# Reshaping a minibinder against a Ycf53-like protein

The target is a Ycf53-like protein from cyanobacteria, and the starting design is a helical minibinder of 64 residues.

Target sequence: MLQALQIKTSVSIPQTTIQKPVNPVISVPQTPPSIQLKSAKGIDYRNLEDLLKRQQWKEADEETARVMLQVANRTKEGWLRVEDIDNFPCEDLRTIDQLWVKYSGGRFGFSVQAKIYRELGGTREYNERVWYAFGDRVGWRVNNSWIWYKDVPFDLKAPRGHLPDGWWVVGGDGSVWDEVWISLLSRRDL

Starting binder sequence: MDPKEFGKHQSKVLNLTLDENKVALEILEYIKENGIEVPGMSKDMVEDLIIPTKFQIMVKKEAQ

The predicted pose of the binder on its target:
């Protein structure tokens, strides 16, 4: 009986649980919990967090590219390879994604994009139909055309998964932009 | 030209040195600011080259 009640009560708790205790001595208003800014490489994510907090989406997209180059030790080259994505530390990828997810209210982030890609049937293997459908869903394609970066609406009104865009840090070794993105979106830790 | 196909060609900009990117930026901004028509280069293409060129300058300066 007690275990059944405990299990049933725990299972029946609505998915969106009220986060604040009703009656604690601690009455200080709480912002959402701080994200631990973990890095396997000692990278400082405070600037990225500040930009996202201020909703400076374009600057945050650029900062994301910059810190990813630092994590991969590719700042001299200025672009990422498929192998840099494959070897990208889980801790750093998680930190970047959690910051985007938190400050966009769940609208943006690599994990949001990866979920959309998987729901469309996306895998590590390139499939044009799936990739174009992903582009349509996240708004990288409009009216059957890929958009120009200058036309990116760095705004919360953009489709879910629209950011990060980060396209300028990929493809410098002759890799196609699609391959680098698909490698990222197929990461199991997203 | 489709922005995605143009983006594939932008990868060649990523392979420029710091000094080459600085020269490229000066030329691109002059073209944009003065409305210069360059055969084979639309306004969209000029604007979409400026941003990655500025980014490359920043990153490659930091790498020195």
């Amino acid at each position: 009986m007690l275990q059944a009640l405990q299990i049933k009560t725990s299972v029946s708790i609505p998915q969106t649980t009220i986060q604040k205790p009703v009656n604690p001595v601690i009455s200080v208003p709480q912002t959402p919990p701080s994200i631990q800014l973990k890095s396997a490489k000692g990278i400082d994510y405070r600037n990225l967090e500040d930009l996202l907090k201020r909703q400076q989406w374009k600057e945050a997209d650029e900062e994301t590219a910059r810190v990813m180059l630092q994590v991969a030790n590719r700042t001299k080259e200025g672009w990422l390879r498929v192998e840099d994505i494959d070897n990208f530390p889980c801790e750093d990828l998680r930190t970047i994604d959690q910051l985007w997810v938190k400050y966009s209210g769940g609208r943006f982030g690599f994990s949001v994009q990866a979920k959309i890609y998987r729901e469309l049937g996306g895998t590590r293997e390139y499939n044009e139909r799936v990739w174009y459908a992903f582009g349509d869903r996240v708004g990288w394609r409009v009216n059957n055309s890929w958009i120009w970066y200058k036309d990116v609406p760095f705004d919360l009104k953009a489709p879910r998964g629209h950011l990060p865009d980060g396209w300028w840090v990929v493809g410098g070794d002759g890799s196609v932009w699609d391959e680098v993105w698909i490698s990222l979106l197929s990461r199991r830790d997203l | 030209m489709d922005p995605k196909e143009f983006g594939k060609h932008q990868s060649k900009v990523l392979n420029l040195t710091l000094d080459e990117n600085k020269v490229a930026l000066e030329i691109l901004e002059y073209i944009k600011e003065n409305g210069i028509e360059v055969p084979g280069m639309s306004k969209d293409m000029v604007e979409d080259l400026i941003i990655p060129t500025k980014f490359q300058i920043m990153v490659k300066k930091e790498a020195q």

Every structure here is predicted, and every verdict on binding is computed from those structures rather than measured.

The binder meets the target with its first and third helices. On helix 1, Pro3, Lys4 and Phe6 gather around the target loop running from Trp146 to Trp148, while Leu14 and Asn15 reach the target's Trp79. On helix 3, Asp48 hydrogen-bonds to the target's backbone, and Ile51, Pro52 and Phe55 surround its Trp168. Salt bridges flank this stretch, linking binder Asp44 to target Lys150 and binder Glu62 to target Arg66.

Each round makes one replacement in the template, meaning the best design so far.

## Round 1: Ile51 to Asp

With Ile51 changed to Asp, predicted binding appears greatly diminished. The isoleucine, on helix 3, rests against the target's Tyr149 and Trp168, whereas the variant has no reliable placement on the target. The likely problem is the cost of stripping water from a charged group to fit it between aromatic rings.

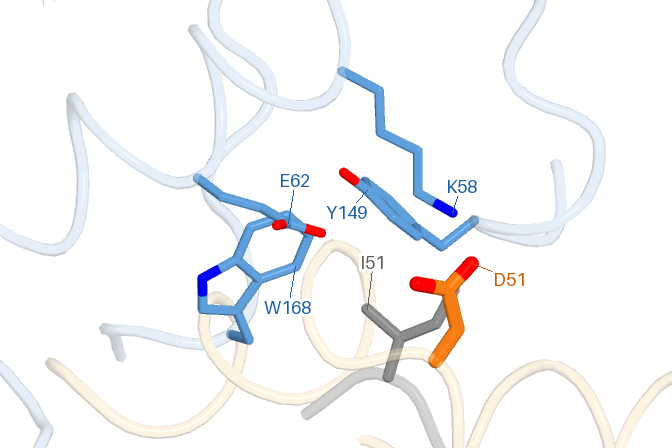
Ile51 to Asp, overlaid on the template's pose, with the old side chain gray, the new one orange, and target residues including Tyr149 and Trp168 blue. The close-ups each come from a single predicted structure, whose polar contacts are dashed; a bond that most other predictions lack is treated as absent in the text.

## Round 2: Asn15 to Met

In terms of predicted binding, Asn15 to Met is a step backward from the template. From helix 1, the asparagine hydrogen-bonds to the target's Trp79 and the backbone of its Gly172. Methionine can only lean against target Gly172 and Asp173. That contact, even with a new one between binder Lys60 and target Lys76, apparently fails to repay the lost bonds.

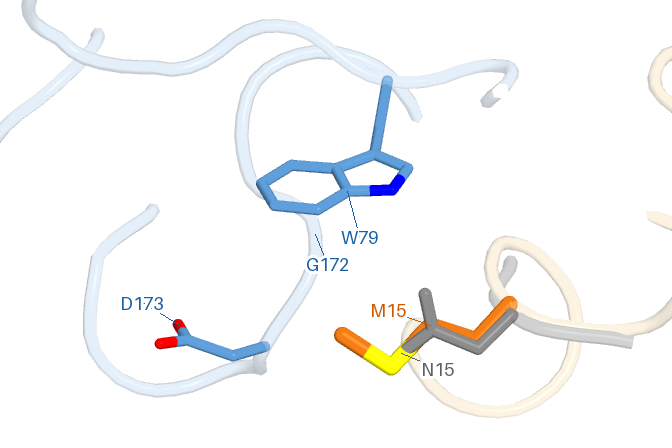
Asn15 to Met, beside target Trp79, Gly172 and Asp173.

## Round 3: Leu14 to Phe

Put simply, Leu14 to Phe is predicted to make the binder stick more tightly. This helix 1 position keeps its contact with target Trp79 and trades Trp168 for Gly172, while binder Ile51 picks up target Lys150. A broad, flat ring plausibly suits a surface made of tryptophan and exposed glycine backbone. Phe14 joins the template.

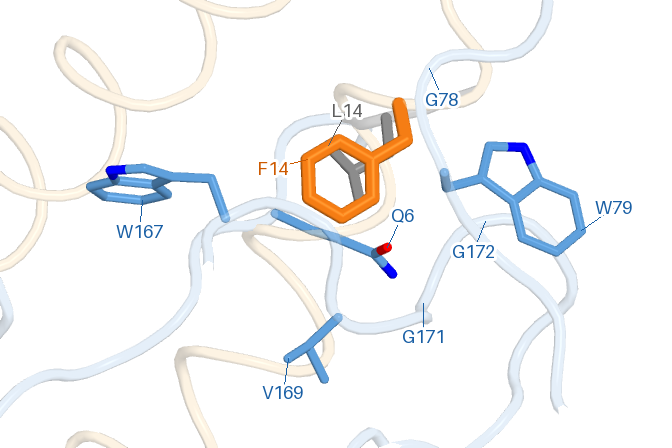
Leu14 to Phe, with the old binder overlaid on the new pose, near target Gly78, Trp79, Val169 and Gly172.

## Round 4: Ala63 to Tyr

In the presence of Ala63 to Tyr, modelled binding appears much weaker. At the end of helix 3, alanine fits against the target's Thr75 and Lys76, but tyrosine retains only Lys76. The ring may be too bulky to let the helix lie close to this loop.

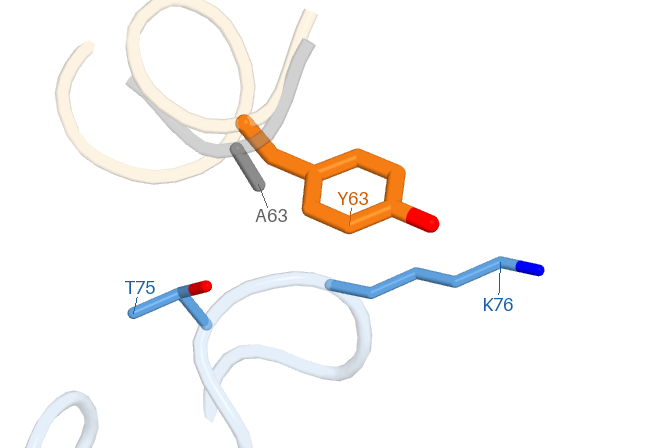
Ala63 to Tyr, next to target Thr75 and Lys76.

## Round 5: Phe55 to Met

For computed binding, Phe55 to Met is a large step backward. The template's ring reaches from helix 3 to Ala65, Arg66 and Leu69 on a target helix. Methionine instead meets the target's Glu62, Ala65 and Trp168. Nearby, binder Val59 gains target Thr75, and binder Ile51 loses target Lys150. Since methionine is also hydrophobic, the ring's shape and rigidity probably matter here.

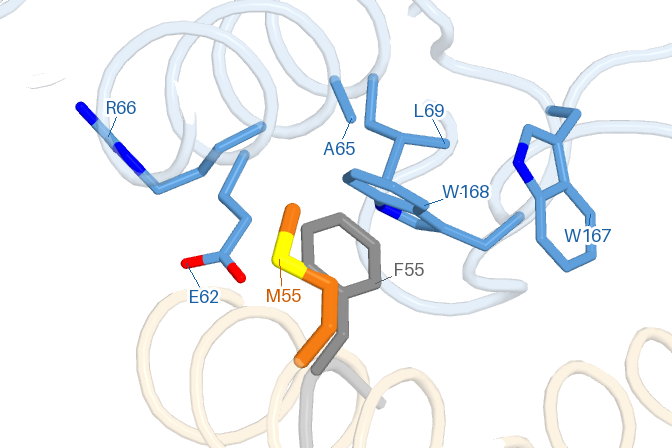
Phe55 to Met, among target Glu62, Ala65, Arg66, Leu69 and Trp168.

## Round 6: Val59 to Ala

Val59 to Ala is expected to make the binder stick far less tightly. In the template, this helix 3 valine only grazes the target's Arg66, Leu69, Thr75 and Gly78, yet trimming it leaves no convincing bound arrangement. It may fill useful space, although such light contacts do not explain the size of the loss.

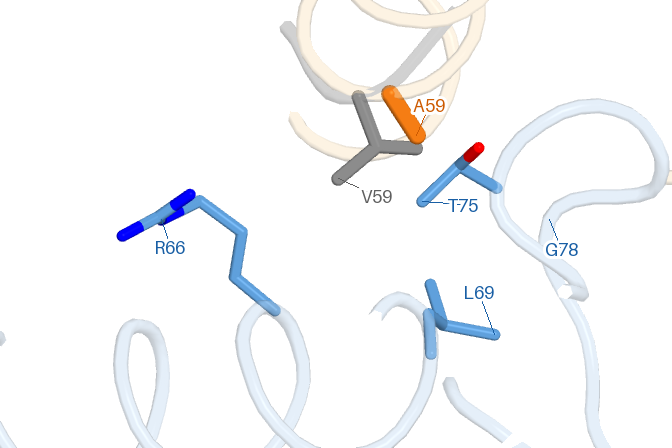
Val59 to Ala, with target Arg66, Leu69, Thr75 and Gly78.

## Round 7: Met1 to Val

With Met1 changed to Val, predicted binding appears sharply diminished. The methionine sits in the binder's opening loop and just brushes target Trp148. With the shorter, branched valine, the binder's placement becomes uncertain, an effect that the contacts leave unexplained.

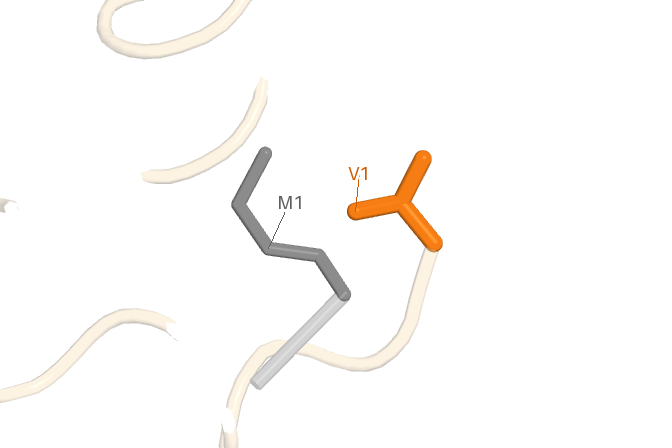
Met1 to Val, with no target residue close enough to be drawn.

## Round 8: Asp48 to Glu

In terms of modelled binding, Asp48 to Glu is neither a gain nor a loss. Either acid reaches from helix 3 to hydrogen-bond with the backbone of target Tyr149 and Lys150, which probably explains the tolerance. Glutamate no longer packs against Lys150, and binder Asp44 loses a hydrogen bond to target Trp148, while binder Ile51 gains contact with target Trp168. The template keeps Asp48.

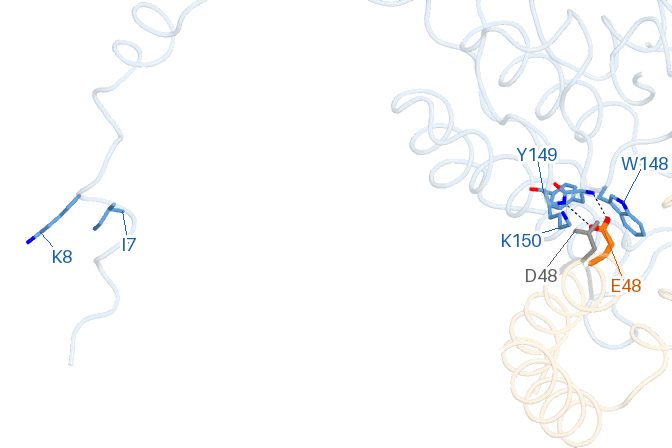
Asp48 to Glu, alongside target Trp148, Tyr149 and Lys150.

## Round 9: Lys4 to Phe

Put simply, Lys4 to Phe greatly loosens the binder's predicted grip. Early in helix 1, the lysine lies against the target's Trp146 and Trp177 and forms a salt bridge with its Asp178. The variant finds no dependable way to dock. A ring could suit the tryptophans, but it cannot pair with an acid, and that may be part of the cost.

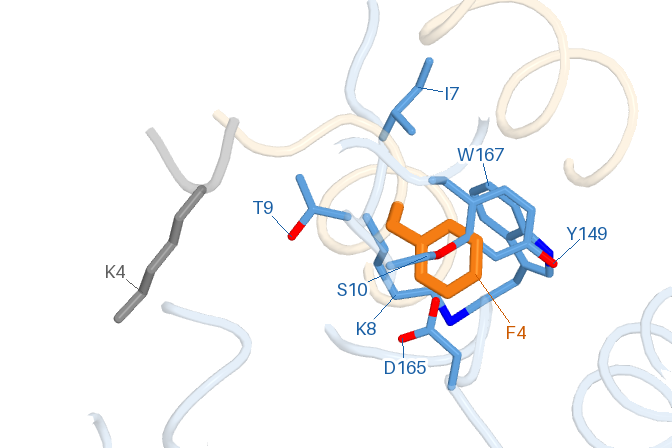
Lys4 to Phe, overlaid on the template's pose, with target residues including Tyr149, Asp165 and Trp167.

## Round 10: Phe55 to Gln

In the presence of Phe55 to Gln, computed binding appears far weaker. The ring's contacts with target Ala65, Arg66 and Leu69 give way to a complex too uncertain to interpret. A flexible polar amide seems a poor match for this patch, and together with the methionine result it suggests a need for a large hydrophobic ring.

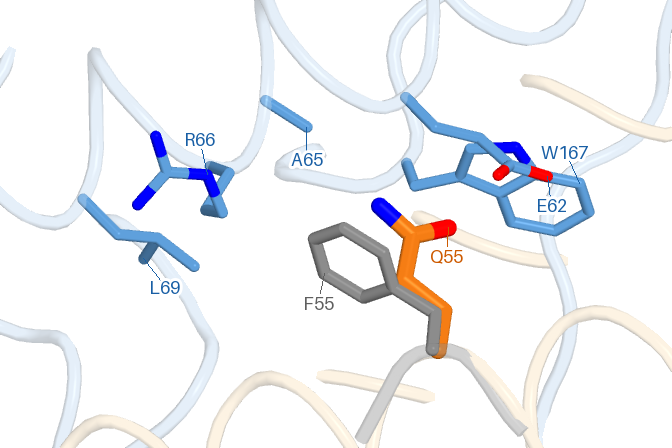
Phe55 to Gln, overlaid on the template's pose, near target Ala65, Arg66 and Leu69.

## Round 11: Asp2 to Glu

For predicted binding, Asp2 to Glu is a major setback. The aspartate, in the opening loop, makes only glancing contact with target Trp146. Glutamate keeps the charge and adds just one carbon, yet the binder can no longer be placed reliably. The contacts offer no clear reason.

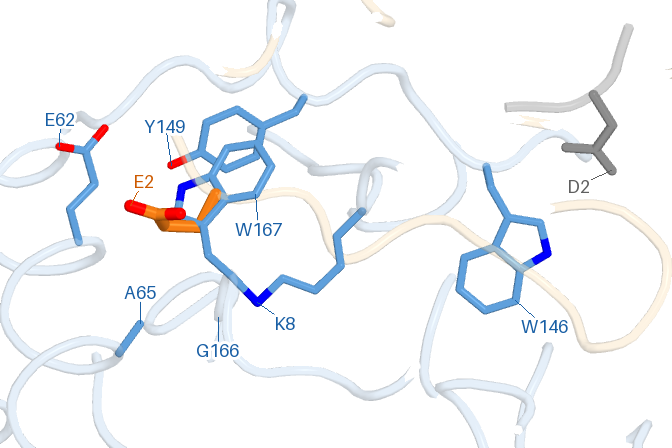
Asp2 to Glu, overlaid on the template's pose, with target residues including Trp146, Tyr149 and Trp167.

## Round 12: Lys60 to Met

Lys60 to Met is predicted to make the binder hold on much less tightly. The lysine, late in helix 3, skims the target's Thr75, Lys76 and Glu77, and the variant has no well-defined bound position. Losing a positive charge near Glu77 could contribute, though the template shows no salt bridge there.

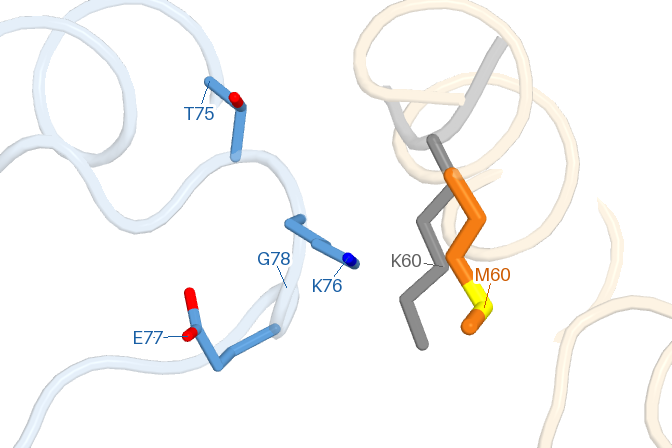
Lys60 to Met, beside target Thr75, Lys76, Glu77 and Gly78.

## Round 13: Gln56 to Ser

With Gln56 changed to Ser, modelled binding appears diminished. Glutamine extends from helix 3 to touch target Gly78 and hydrogen-bond to its backbone. Serine, presumably too short, makes no lasting contact. The binder also shifts, rearranging contacts as far away as its Pro3, which leaves target Ile147 and Trp148 for Trp177.

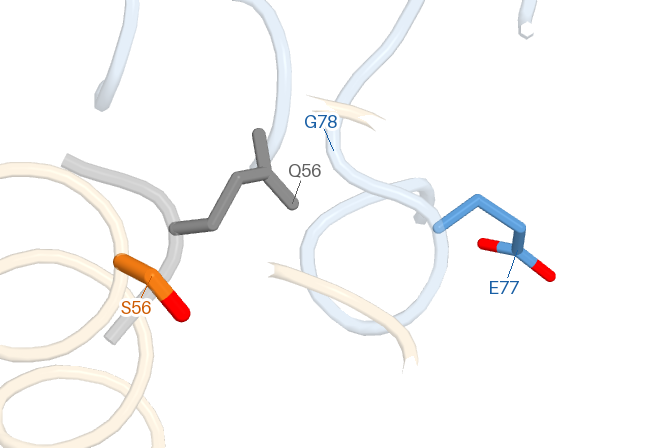
Gln56 to Ser, near target Glu77 and Gly78.

## Round 14: Asp2 to Phe

In terms of computed binding, Asp2 to Phe falls far behind the template. Aspartate hardly reaches target Trp146, and putting an aromatic ring in its place yields no trustworthy complex. Since glutamate also fares badly, charge alone is an unlikely explanation. Aspartate often caps the start of a helix and may do so for helix 1, but the contacts cannot confirm this.

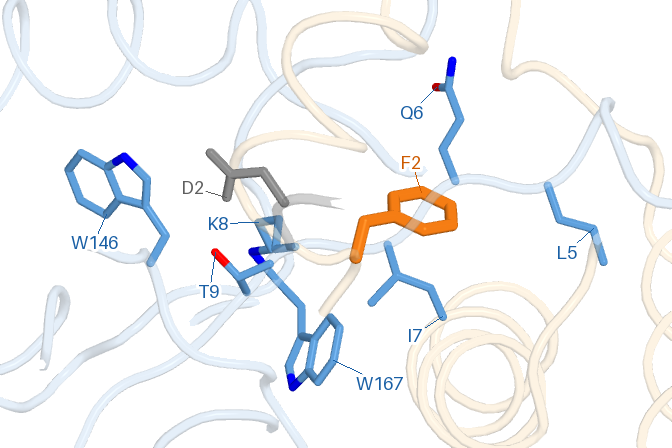
Asp2 to Phe, overlaid on the template's pose, with target residues including Trp146 and Trp167.

## Round 15: Ser11 to Ala

Put simply, Ser11 to Ala tightens the binder's predicted hold. The helix 1 serine only brushes target Val170, Gly171 and Gly172, whereas alanine settles against Gly172. Dropping the hydroxyl may allow a closer fit, and alanine also favors a helix.

The binder shifts as well. Its Pro3 leaves target Ile147 and Trp148, and its Lys4 leaves target Trp146. Binder Met1 now rests on Trp146 and uses its own backbone to hydrogen-bond with target Ser145 and the Trp146 backbone. Ala11 is carried forward.

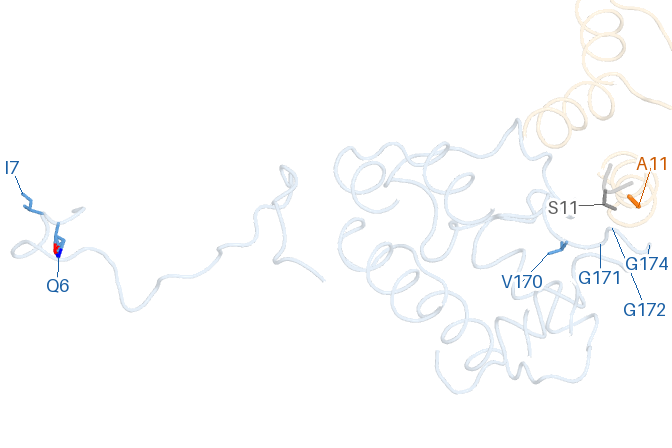
Ser11 to Ala, with target Val170, Gly171, Gly172 and Gly174.

## Round 16: Val59 to Ile

In the presence of Val59 to Ile, predicted binding appears unaffected. The extra carbon turns light touches on the target's Arg66, Leu69 and Thr75 into firmer packing, with no net benefit. Given the earlier alanine result, valine seems to supply enough bulk already, and it stays in the template.

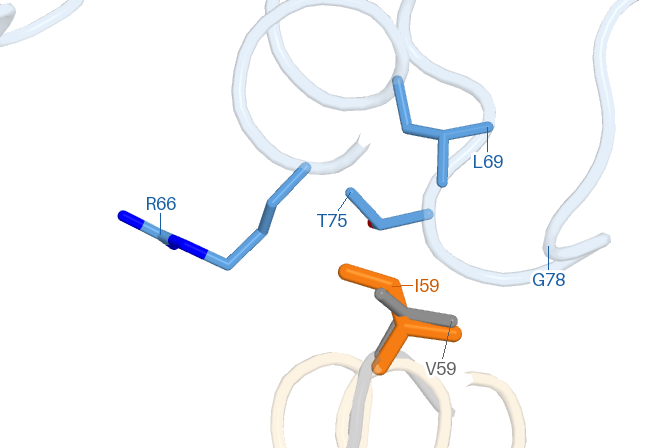
Val59 to Ile, among target Arg66, Leu69, Thr75 and Gly78.

## Round 17: Pro52 to Leu

In terms of modelled binding, Pro52 to Leu is an improvement over the template. Both residues lie against target Trp168, but proline interrupts a helix's backbone hydrogen bonding, so leucine may steady helix 3 while keeping a hydrophobic contact.

The surrounding changes are mixed. Binder Phe14 trades target Trp168 for Gly78, and binder Ile51 gains packing on target Lys150 as binder Asp48 loses it. Binder Gln10 loses a hydrogen bond to the target's Trp167 backbone, and binder Asp44 comes close to the target's like-charged Asp151. Leu52 enters the template.

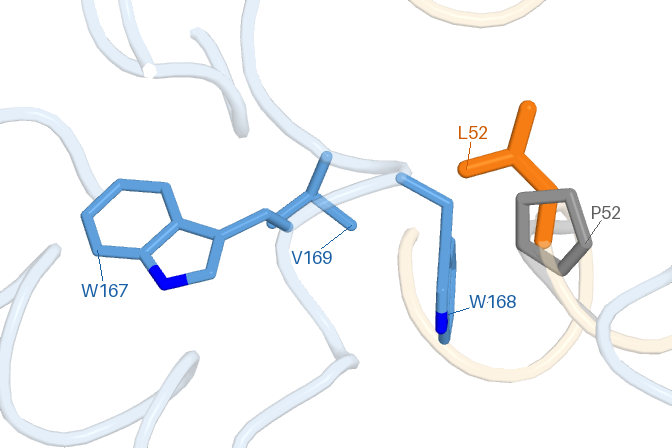
Pro52 to Leu, beside target Trp167, Trp168 and Val169.

## Round 18: Gln10 to Tyr

Gln10 to Tyr is expected to make the binder stick less tightly. The helix 1 glutamine hydrogen-bonds to the backbone of target Trp168, while tyrosine merely grazes target Val170. Binder Met1 also loses contact with target Ile147. The stiff ring probably cannot put its hydroxyl where the amide sits.

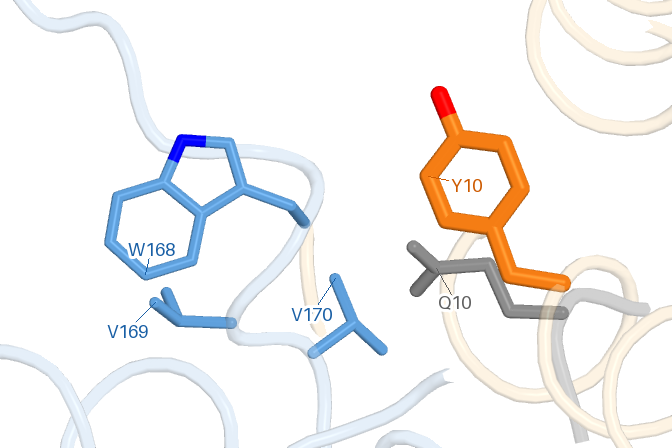
Gln10 to Tyr, near target Trp168, Val169 and Val170.

## The resulting design

The best design combines Leu14 to Phe, Ser11 to Ala and Pro52 to Leu. Its predicted binding is far better than that of the starting design, and its interface is modelled with confidence.

Final binder sequence: MDPKEFGKHQAKVFNLTLDENKVALEILEYIKENGIEVPGMSKDMVEDLIILTKFQIMVKKEAQ

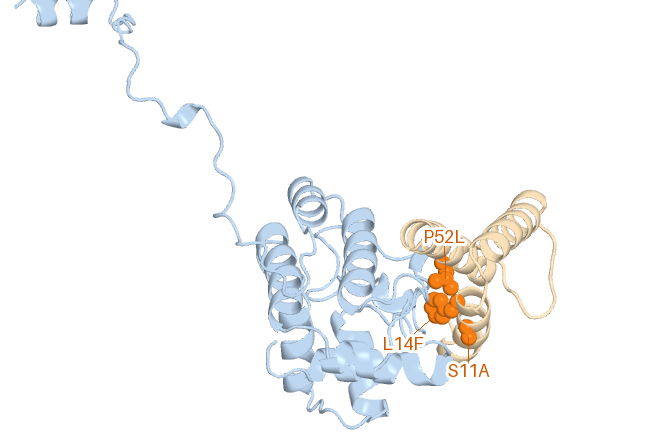
The whole final complex, with the target pale blue, the binder pale orange, and binder Ala11, Phe14 and Leu52 side chains as orange spheres.

## What this target wants from a binder

The predictions favor a hydrophobic stripe on helix 3, facing the target's Leu69, Tyr149 and Trp168. On the binder, that means a nonpolar residue at 51, leucine over proline at 52, an aromatic ring at 55, valine or isoleucine at 59, and a small side chain at 63. On helix 1, they favor a compact alanine at 11 and a flat ring at 14, both against the target's glycine-rich loop.

Around this core, they favor polar side chains that reach the target's backbone: glutamine at binder positions 10 and 56, and either acid at 48. Binder Asn15 and Lys4 also outperform their hydrophobic replacements when tested, although neither is among the final design's steady contacts.

The changes to avoid, by these predictions, are putting charge into the hydrophobic stripe, giving up its ring or trimming its valine, and trading hydrogen bonds for bulk. Lightly engaged positions deserve care too, since every replacement tried at binder Met1, Asp2 and Lys60 brings a large loss in predicted binding.